# A minibinder on the strand edges and helices of a gluconeogenesis factor

The surface covered by this 71-residue minibinder ran from one exposed strand edge to another, across a largely hydrophobic patch formed by helices. It belonged to a gluconeogenesis factor from the Patescibacteria group. All structures and effects on binding described here were computed, and none was measured.

Target sequence: MINSKSPQKRIVVIGGGTGTFVVLRGLKAYPVHLSAIVTMSDSGGSNKRIRDEFGLLPTSDIRQCLVALSDENGGAGLLRKLFMYRFERGRGIKGMTFGNLFMAALSDILGSQSEAIRQTSRVLRVRGTVIPVSYTDTNLFAQYEDGHILSEEHLIDEPSHDGRMKITRAFLKPKATANPEAIKAIEAANLIILGPGDLYTSIMPNLLVDGISEAIRRSKAKKVYVVNLMTKPMRHPMSNRW

Starting binder: MSSKIVVGKVRFAQDSDGHDVIIAPVETPDGKIVLAAKQLDDGSFQESPVEPIDDLDDIDNIDPDDIQFLQ

The binder's first strand paired with the target from Lys223 to Leu229, and its fourth with target Thr168 and Ala170. Between these edges lay target Leu194, Leu199, Tyr200, Met204 and Leu207, with Arg217 and Trp242 also in the site. Every residue numbered above 71 is the target's, and the rest are the binder's. Each mutant was made from and compared with the reference, the best design up to that point, initially the starting binder.

## The two paired strands

Val7→Ile ranked about level with the starting binder and was not kept. The first-strand valine had rested against target Val224, whereas isoleucine only grazed Val224, Tyr225 and Val226, so the extra carbon added no firm contact.

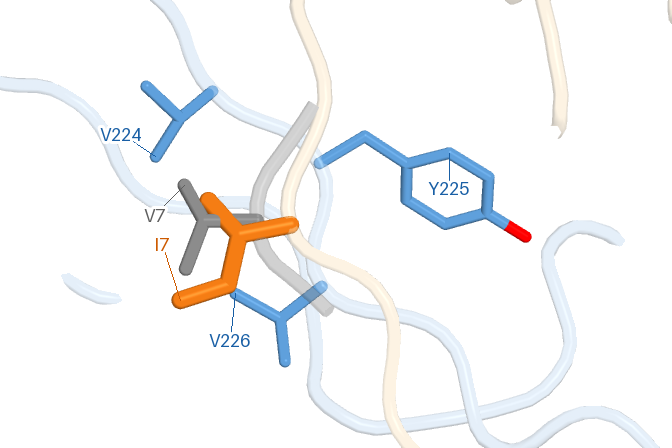
Val7→Ile, with the old side chain in gray, the new one in orange, and target Val224, Tyr225 and Val226 in blue. Dashes in these pictures mark polar contacts in a single prediction; only those that persist from model to model count as bonds in the text.

Glu47→Phe, on the fourth strand, scored far above the starting binder and became the reference. Glutamate had lain against target Ile167, Thr168 and Tyr200. Phenylalanine kept those contacts and the backbone hydrogen bond to Thr168, and also reached Arg169, Ala170 and Met204. The ring probably suited this partly nonpolar site better than a carboxylate, which is costly to strip of water. Elsewhere, binder Val26 gained contact with Trp242, and Ala36 lost a backbone hydrogen bond to Tyr200.

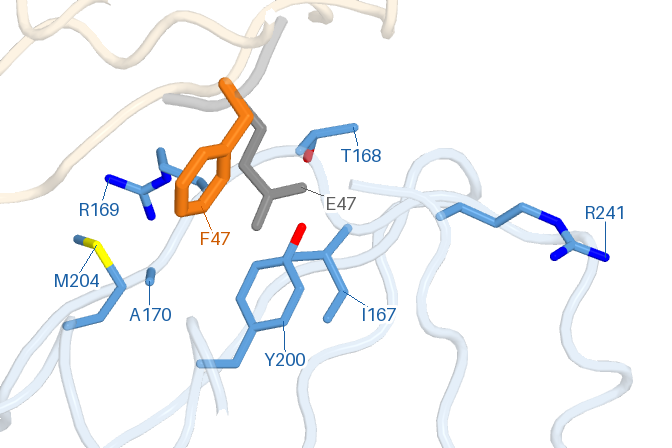
Glu47→Phe among target Ile167, Thr168, Arg169, Ala170, Tyr200 and Met204.

## The hydrophobic patch

Phe12→Ile/Ala13→Asp ranked worse and was dropped. From the first strand, Phe12 had spanned target Leu194, Leu207, Ile216 and Arg217, but isoleucine reached only the last two. Position 13 merely brushed Arg217 in either form. Losing the two leucines was a plausible cause, although binder Val26 and Leu35 also came away from Trp242.

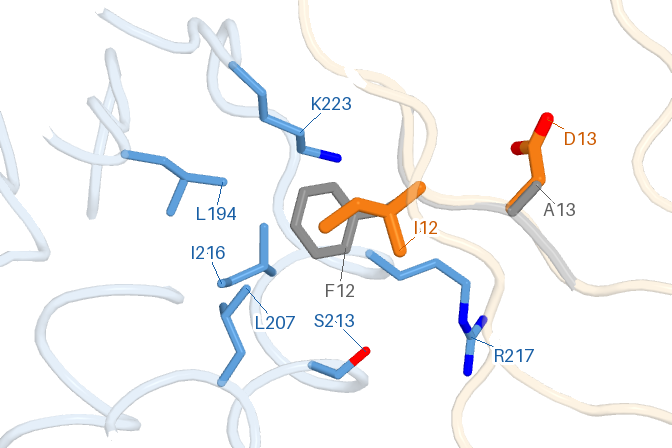
Phe12→Ile/Ala13→Asp with target Leu194, Leu207, Ile216 and Arg217.

With Phe12→Gln/Gln46→Thr, predicted affinity decreased sharply. The binder could not be placed reliably, so the new contacts were unknown. In the reference, Gln46 had only skimmed target Thr168 and Arg169. That made a polar amide in the hydrophobic site of Phe12 the likelier problem, though the two mutations were not separated.

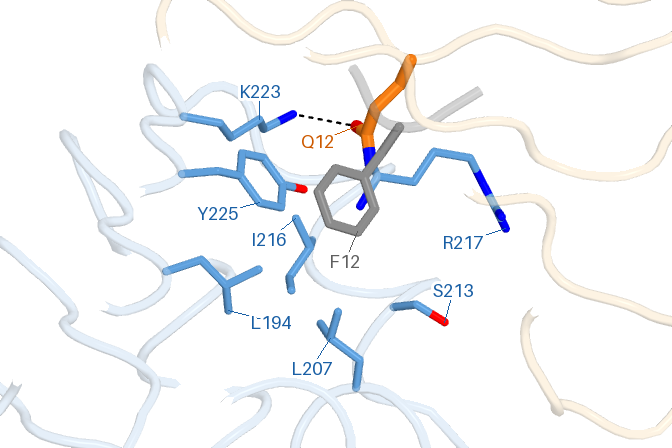
Phe12→Gln with target Leu194, Leu207, Ile216, Arg217 and Tyr225.

Phe12→Asn/Phe45→Val scored far below the reference, again without a trustworthy binding geometry. Binder Phe45, on the fourth strand, had covered target Met204, Leu207 and Leu208. This mutant thus removed two rings that shared Leu207, presumably leaving too little to cover the patch.

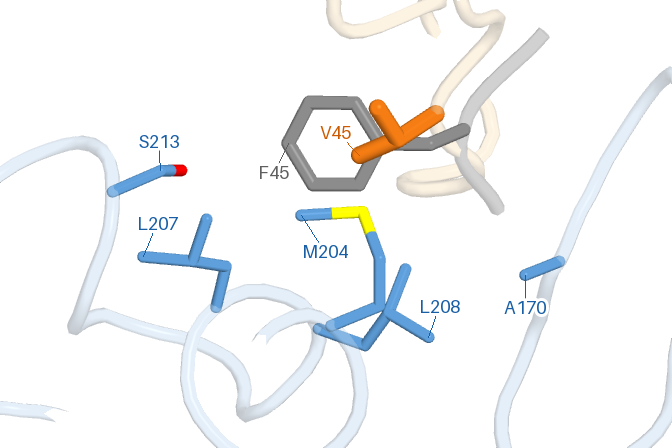
Phe45→Val with target Ala170, Met204, Leu207 and Leu208.

Val10→Phe/Phe47→Trp was predicted to be very harmful. Binder Val10 had fitted among target Leu194, Lys223, Val224 and Tyr225, while Phe47 lay against Tyr200 and Met204. Either enlargement may have crowded an occupied site, but the modelled complex was too uncertain to tell.

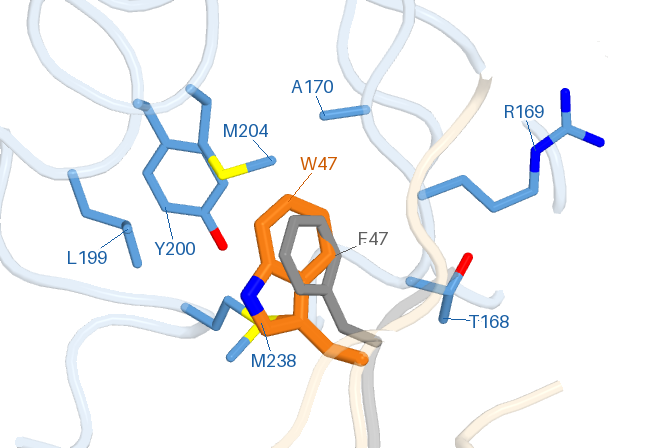
Phe47→Trp with target Thr168, Arg169, Ala170, Tyr200 and Met204.

## Around target Arg169

Val6→Ile/Ser44→Leu ranked far worse. Like valine, Ile6 made a backbone hydrogen bond to target Val227 and touched Leu229. On the fourth strand, Leu44 still lay against Arg169 and Phe171 but could not replace the serine's hydrogen bond to Arg169. The salt bridge from binder Asp42 to that arginine also disappeared, as did the contact between Phe12 and Leu207.

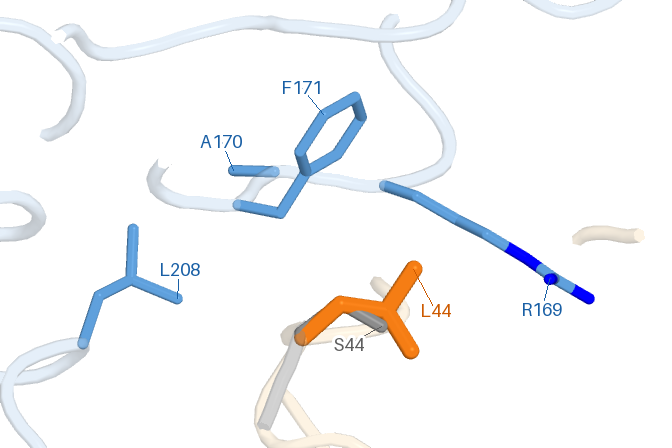
Ser44→Leu beside target Arg169, Ala170, Phe171 and Leu208.

Ser44→Tyr alone was far inferior by the score, so the reference still carried only Glu47→Phe. Tyrosine preserved the contacts with target Arg169 and Phe171, yet both the hydrogen bond and the Asp42 salt bridge were lost again. The small serine probably held Arg169 where the aspartate could reach it, an arrangement that neither bulky replacement supported.

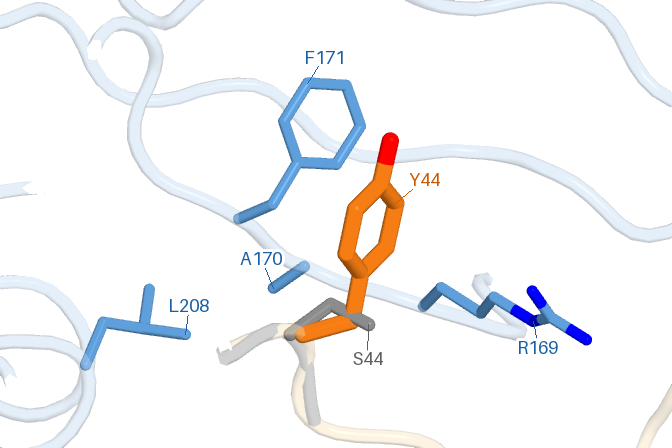
Ser44→Tyr beside target Arg169, Ala170, Phe171 and Leu208.

## Near target Tyr225 and Trp242

Ala24→Phe/Leu35→Lys increased predicted affinity, and both mutations were carried forward. On the second strand, alanine had touched only target Tyr225, whereas phenylalanine also reached Leu199 and Trp242. On the third, lysine retained the leucine's contact with Trp242 and added a hydrogen bond to Tyr200, as its long hydrocarbon stem and charged tip allowed. Either mutation, or both, could have supplied the gain.

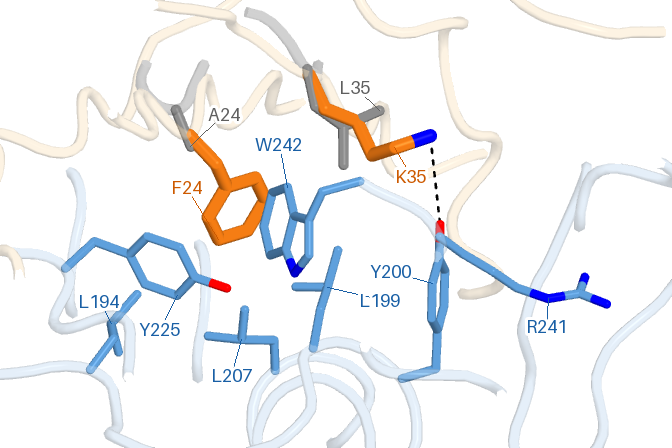
Ala24→Phe/Leu35→Lys with target Leu199, Tyr200, Tyr225 and Trp242.

Pro29→Tyr was predicted to be harmless but no help, and the reference stood. The loop proline had been at the edge of contact with target Leu229, and tyrosine found no consistent partner. Binder Pro25 gained contact with Tyr225, while Val26 lost it and Phe24 left Trp242.

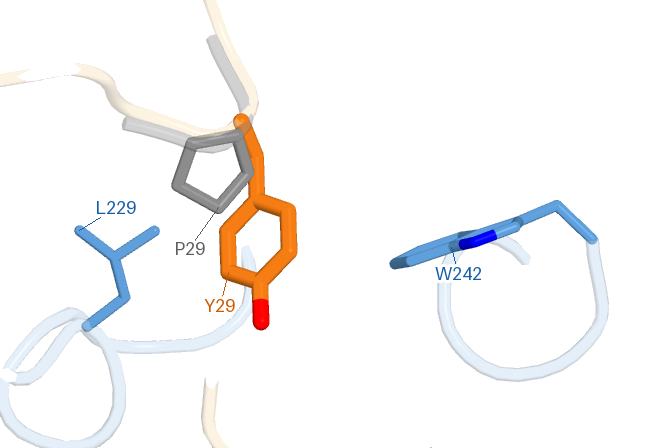
Pro29→Tyr with target Leu229 and Trp242.

Ile33→Ala/Leu70→Pro scored about the same as the reference and was not retained. Alanine gave up the third-strand contact with target Trp242, and proline, near the binder's C terminus, kept Thr168 but lost Lys166. Phe24 and Val26 also parted from Trp242, and Pro25 replaced Val26 against Tyr225. Apparently these particular contacts could be spared.

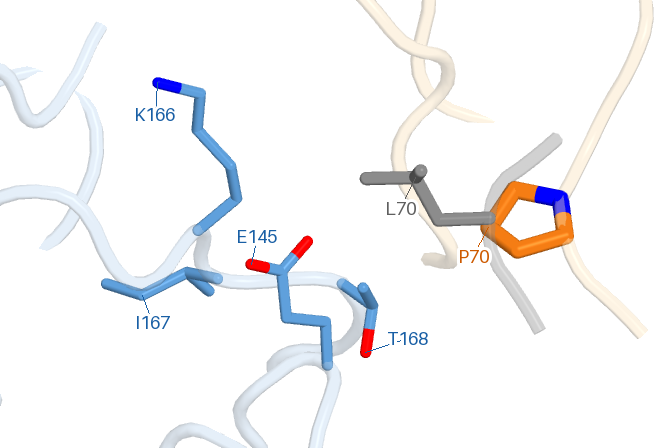
Leu70→Pro with target Glu145, Lys166, Ile167 and Thr168.

## Along the binder's first strand

Phe12→Gly ranked worse and was set aside. Without a side chain, the position lost target Leu194, Leu207 and Ile216 and scarcely reached Arg217. New contacts from binder Asp20 to Ser213 and Glu214, and a hydrogen bond from Gln39 to Ser213, did not compensate. This single mutation supported a role for the ring. The steeper falls with glutamine and asparagine may have reflected buried polar groups, their partner mutations or the earlier reference.

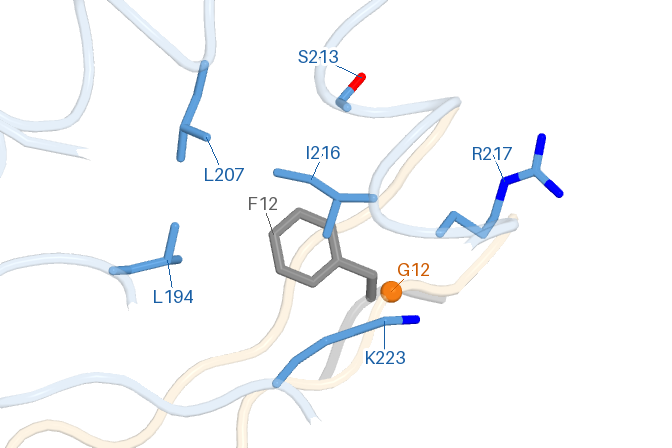
Phe12→Gly with target Leu194, Leu207, Ser213, Ile216 and Arg217.

Val6→Ile/Gln71→Asn left predicted affinity essentially unchanged and was not adopted. Position 6 kept its contacts with target Val227 and Leu229, and the terminal residue stayed loosely against Glu145 and Thr168, though binder Ser2 lost a backbone hydrogen bond to Thr231. The tolerance of Ile6 here suggested that Ser44→Leu had been the damaging half of the earlier pair.

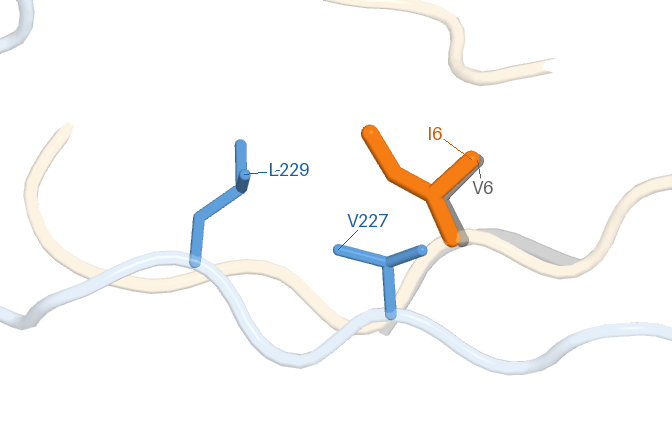
Val6→Ile beside target Val227 and Leu229.

## The binder's second and third strands

Glu27→Asp ranked alongside the reference, which stayed in place. Both acids made only marginal contact with target Leu229, and shortening the side chain while keeping its charge altered no other contact.

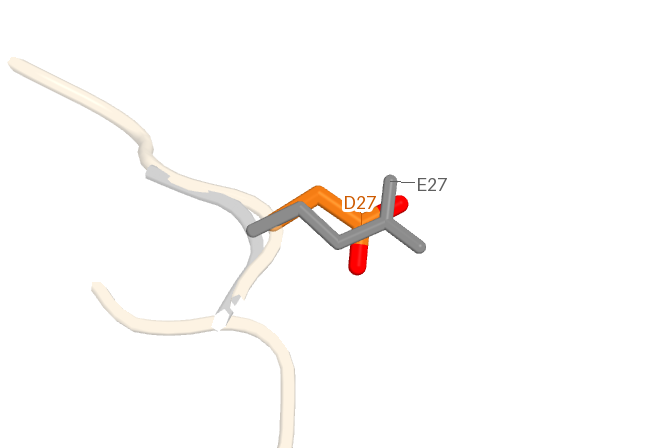
Glu27→Asp, with no target residue near enough to be drawn.

Pro25→Ala/Ile33→Phe was superior by the score and became the reference. The contacts did not readily explain this. Ala25 only skirted target Tyr225, as proline had, along with Trp242, and Phe33 touched Trp242 less than isoleucine had. Binder Lys35 gained Leu199, but Val10 lost its backbone hydrogen bond to Lys223 and Val26 left Tyr225. Proline lacks an amide hydrogen and fits poorly in strands, so its removal may have eased the binder's sheet, but neither mutation was tested alone.

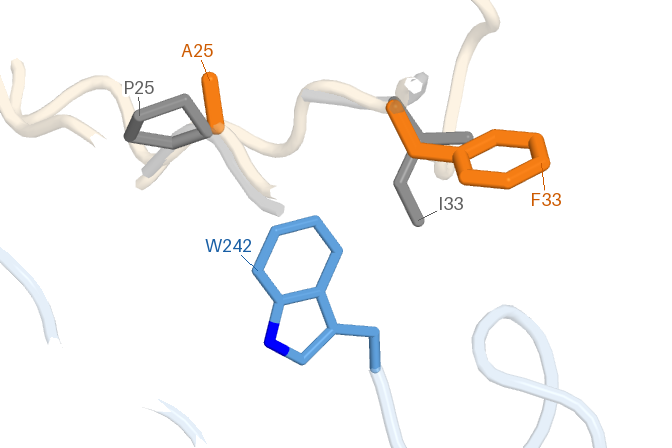
Pro25→Ala/Ile33→Phe with target Trp242.

## Beside the target strand from Lys223 to Asn228

Val10→Trp/Phe45→Val scored far below the new reference and was discarded. Tryptophan kept the valine's neighbours, added target Ile192 and Ile216, and hydrogen-bonded to the backbone of Val224. However, binder Phe12 lost Leu194 and Leu207. Val45 kept Leu208 and its backbone bond to Ala170 but no longer reached Met204 or Leu207. Although Phe24 picked up Leu194 and Met204, displacing one ring from Leu207 and removing another probably outweighed the additions.

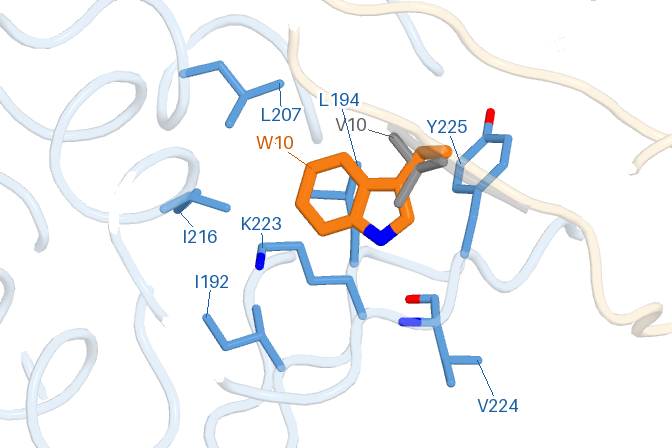
Val10→Trp among target Ile192, Leu194, Ile216, Lys223, Val224 and Tyr225.

Ile5→Leu/Asp30→Glu was predicted to be neutral and was not carried forward. On the first strand, leucine settled against target Pro196, Val226 and Asn228, which isoleucine had only brushed. The loop aspartate had lacked a stable partner, and glutamate just reached the stretch from Arg235 to Met238. The closer approach brought no evident benefit.

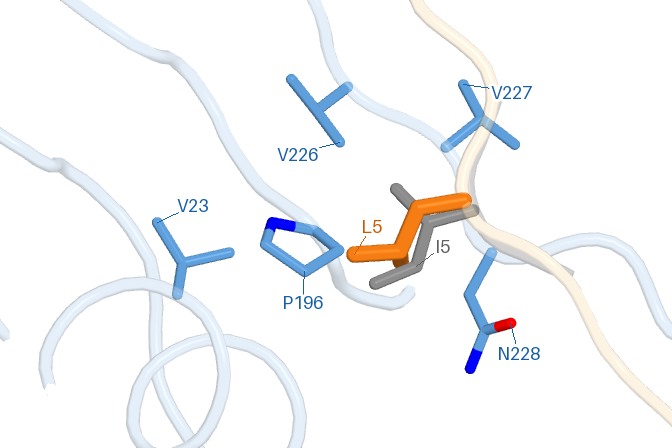
Ile5→Leu with target Pro196, Val226, Val227 and Asn228.

## The interface as a whole

The best design carried Ala24→Phe/Pro25→Ala/Ile33→Phe/Leu35→Lys/Glu47→Phe. It ranked far better than the starting binder, and its interface was predicted with confidence.

Final binder: MSSKIVVGKVRFAQDSDGHDVIIFAVETPDGKFVKAAKQLDDGSFQFSPVEPIDDLDDIDNIDPDDIQFLQ

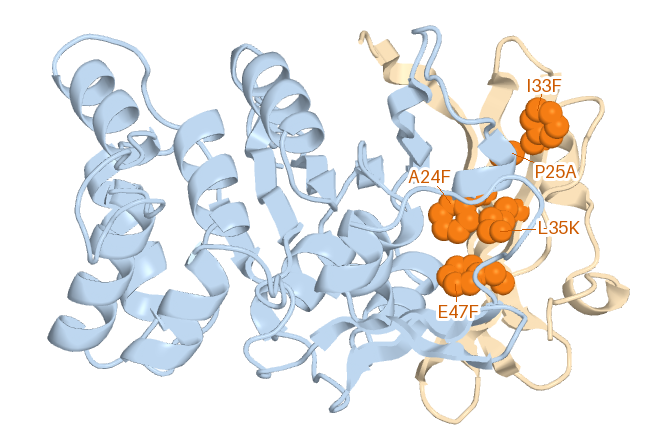
The final complex, with the target in pale blue, the binder in pale orange and the side chains that differ from the start as orange spheres.

The predictions favored a binder that paired with both target strand edges and covered the hydrophobic surface between them with phenylalanines. Single mutations supported Phe47, against target Tyr200 and Met204, and Phe12, against Leu194, Leu207 and Ile216. The case for Phe45 and a compact Val10 rested on double mutants. Phe24 with Lys35, and Ala25 with Phe33, were favored as pairs near Tyr225 and Trp242. At target Arg169, the preference was for a small, hydrogen-bonding Ser44 with acidic Asp42 nearby.

The mutations tried at binder positions 5, 7, 27, 29, 30, 70 and 71 mattered little, as did Ile6 when Ser44 was intact. The predictions argued against glutamate at 47, bulk at 44 and smaller or polar replacements for Phe12. They also disfavored combinations that shrank Phe45 or enlarged Val10 and Phe47, even when a larger side chain made new contacts.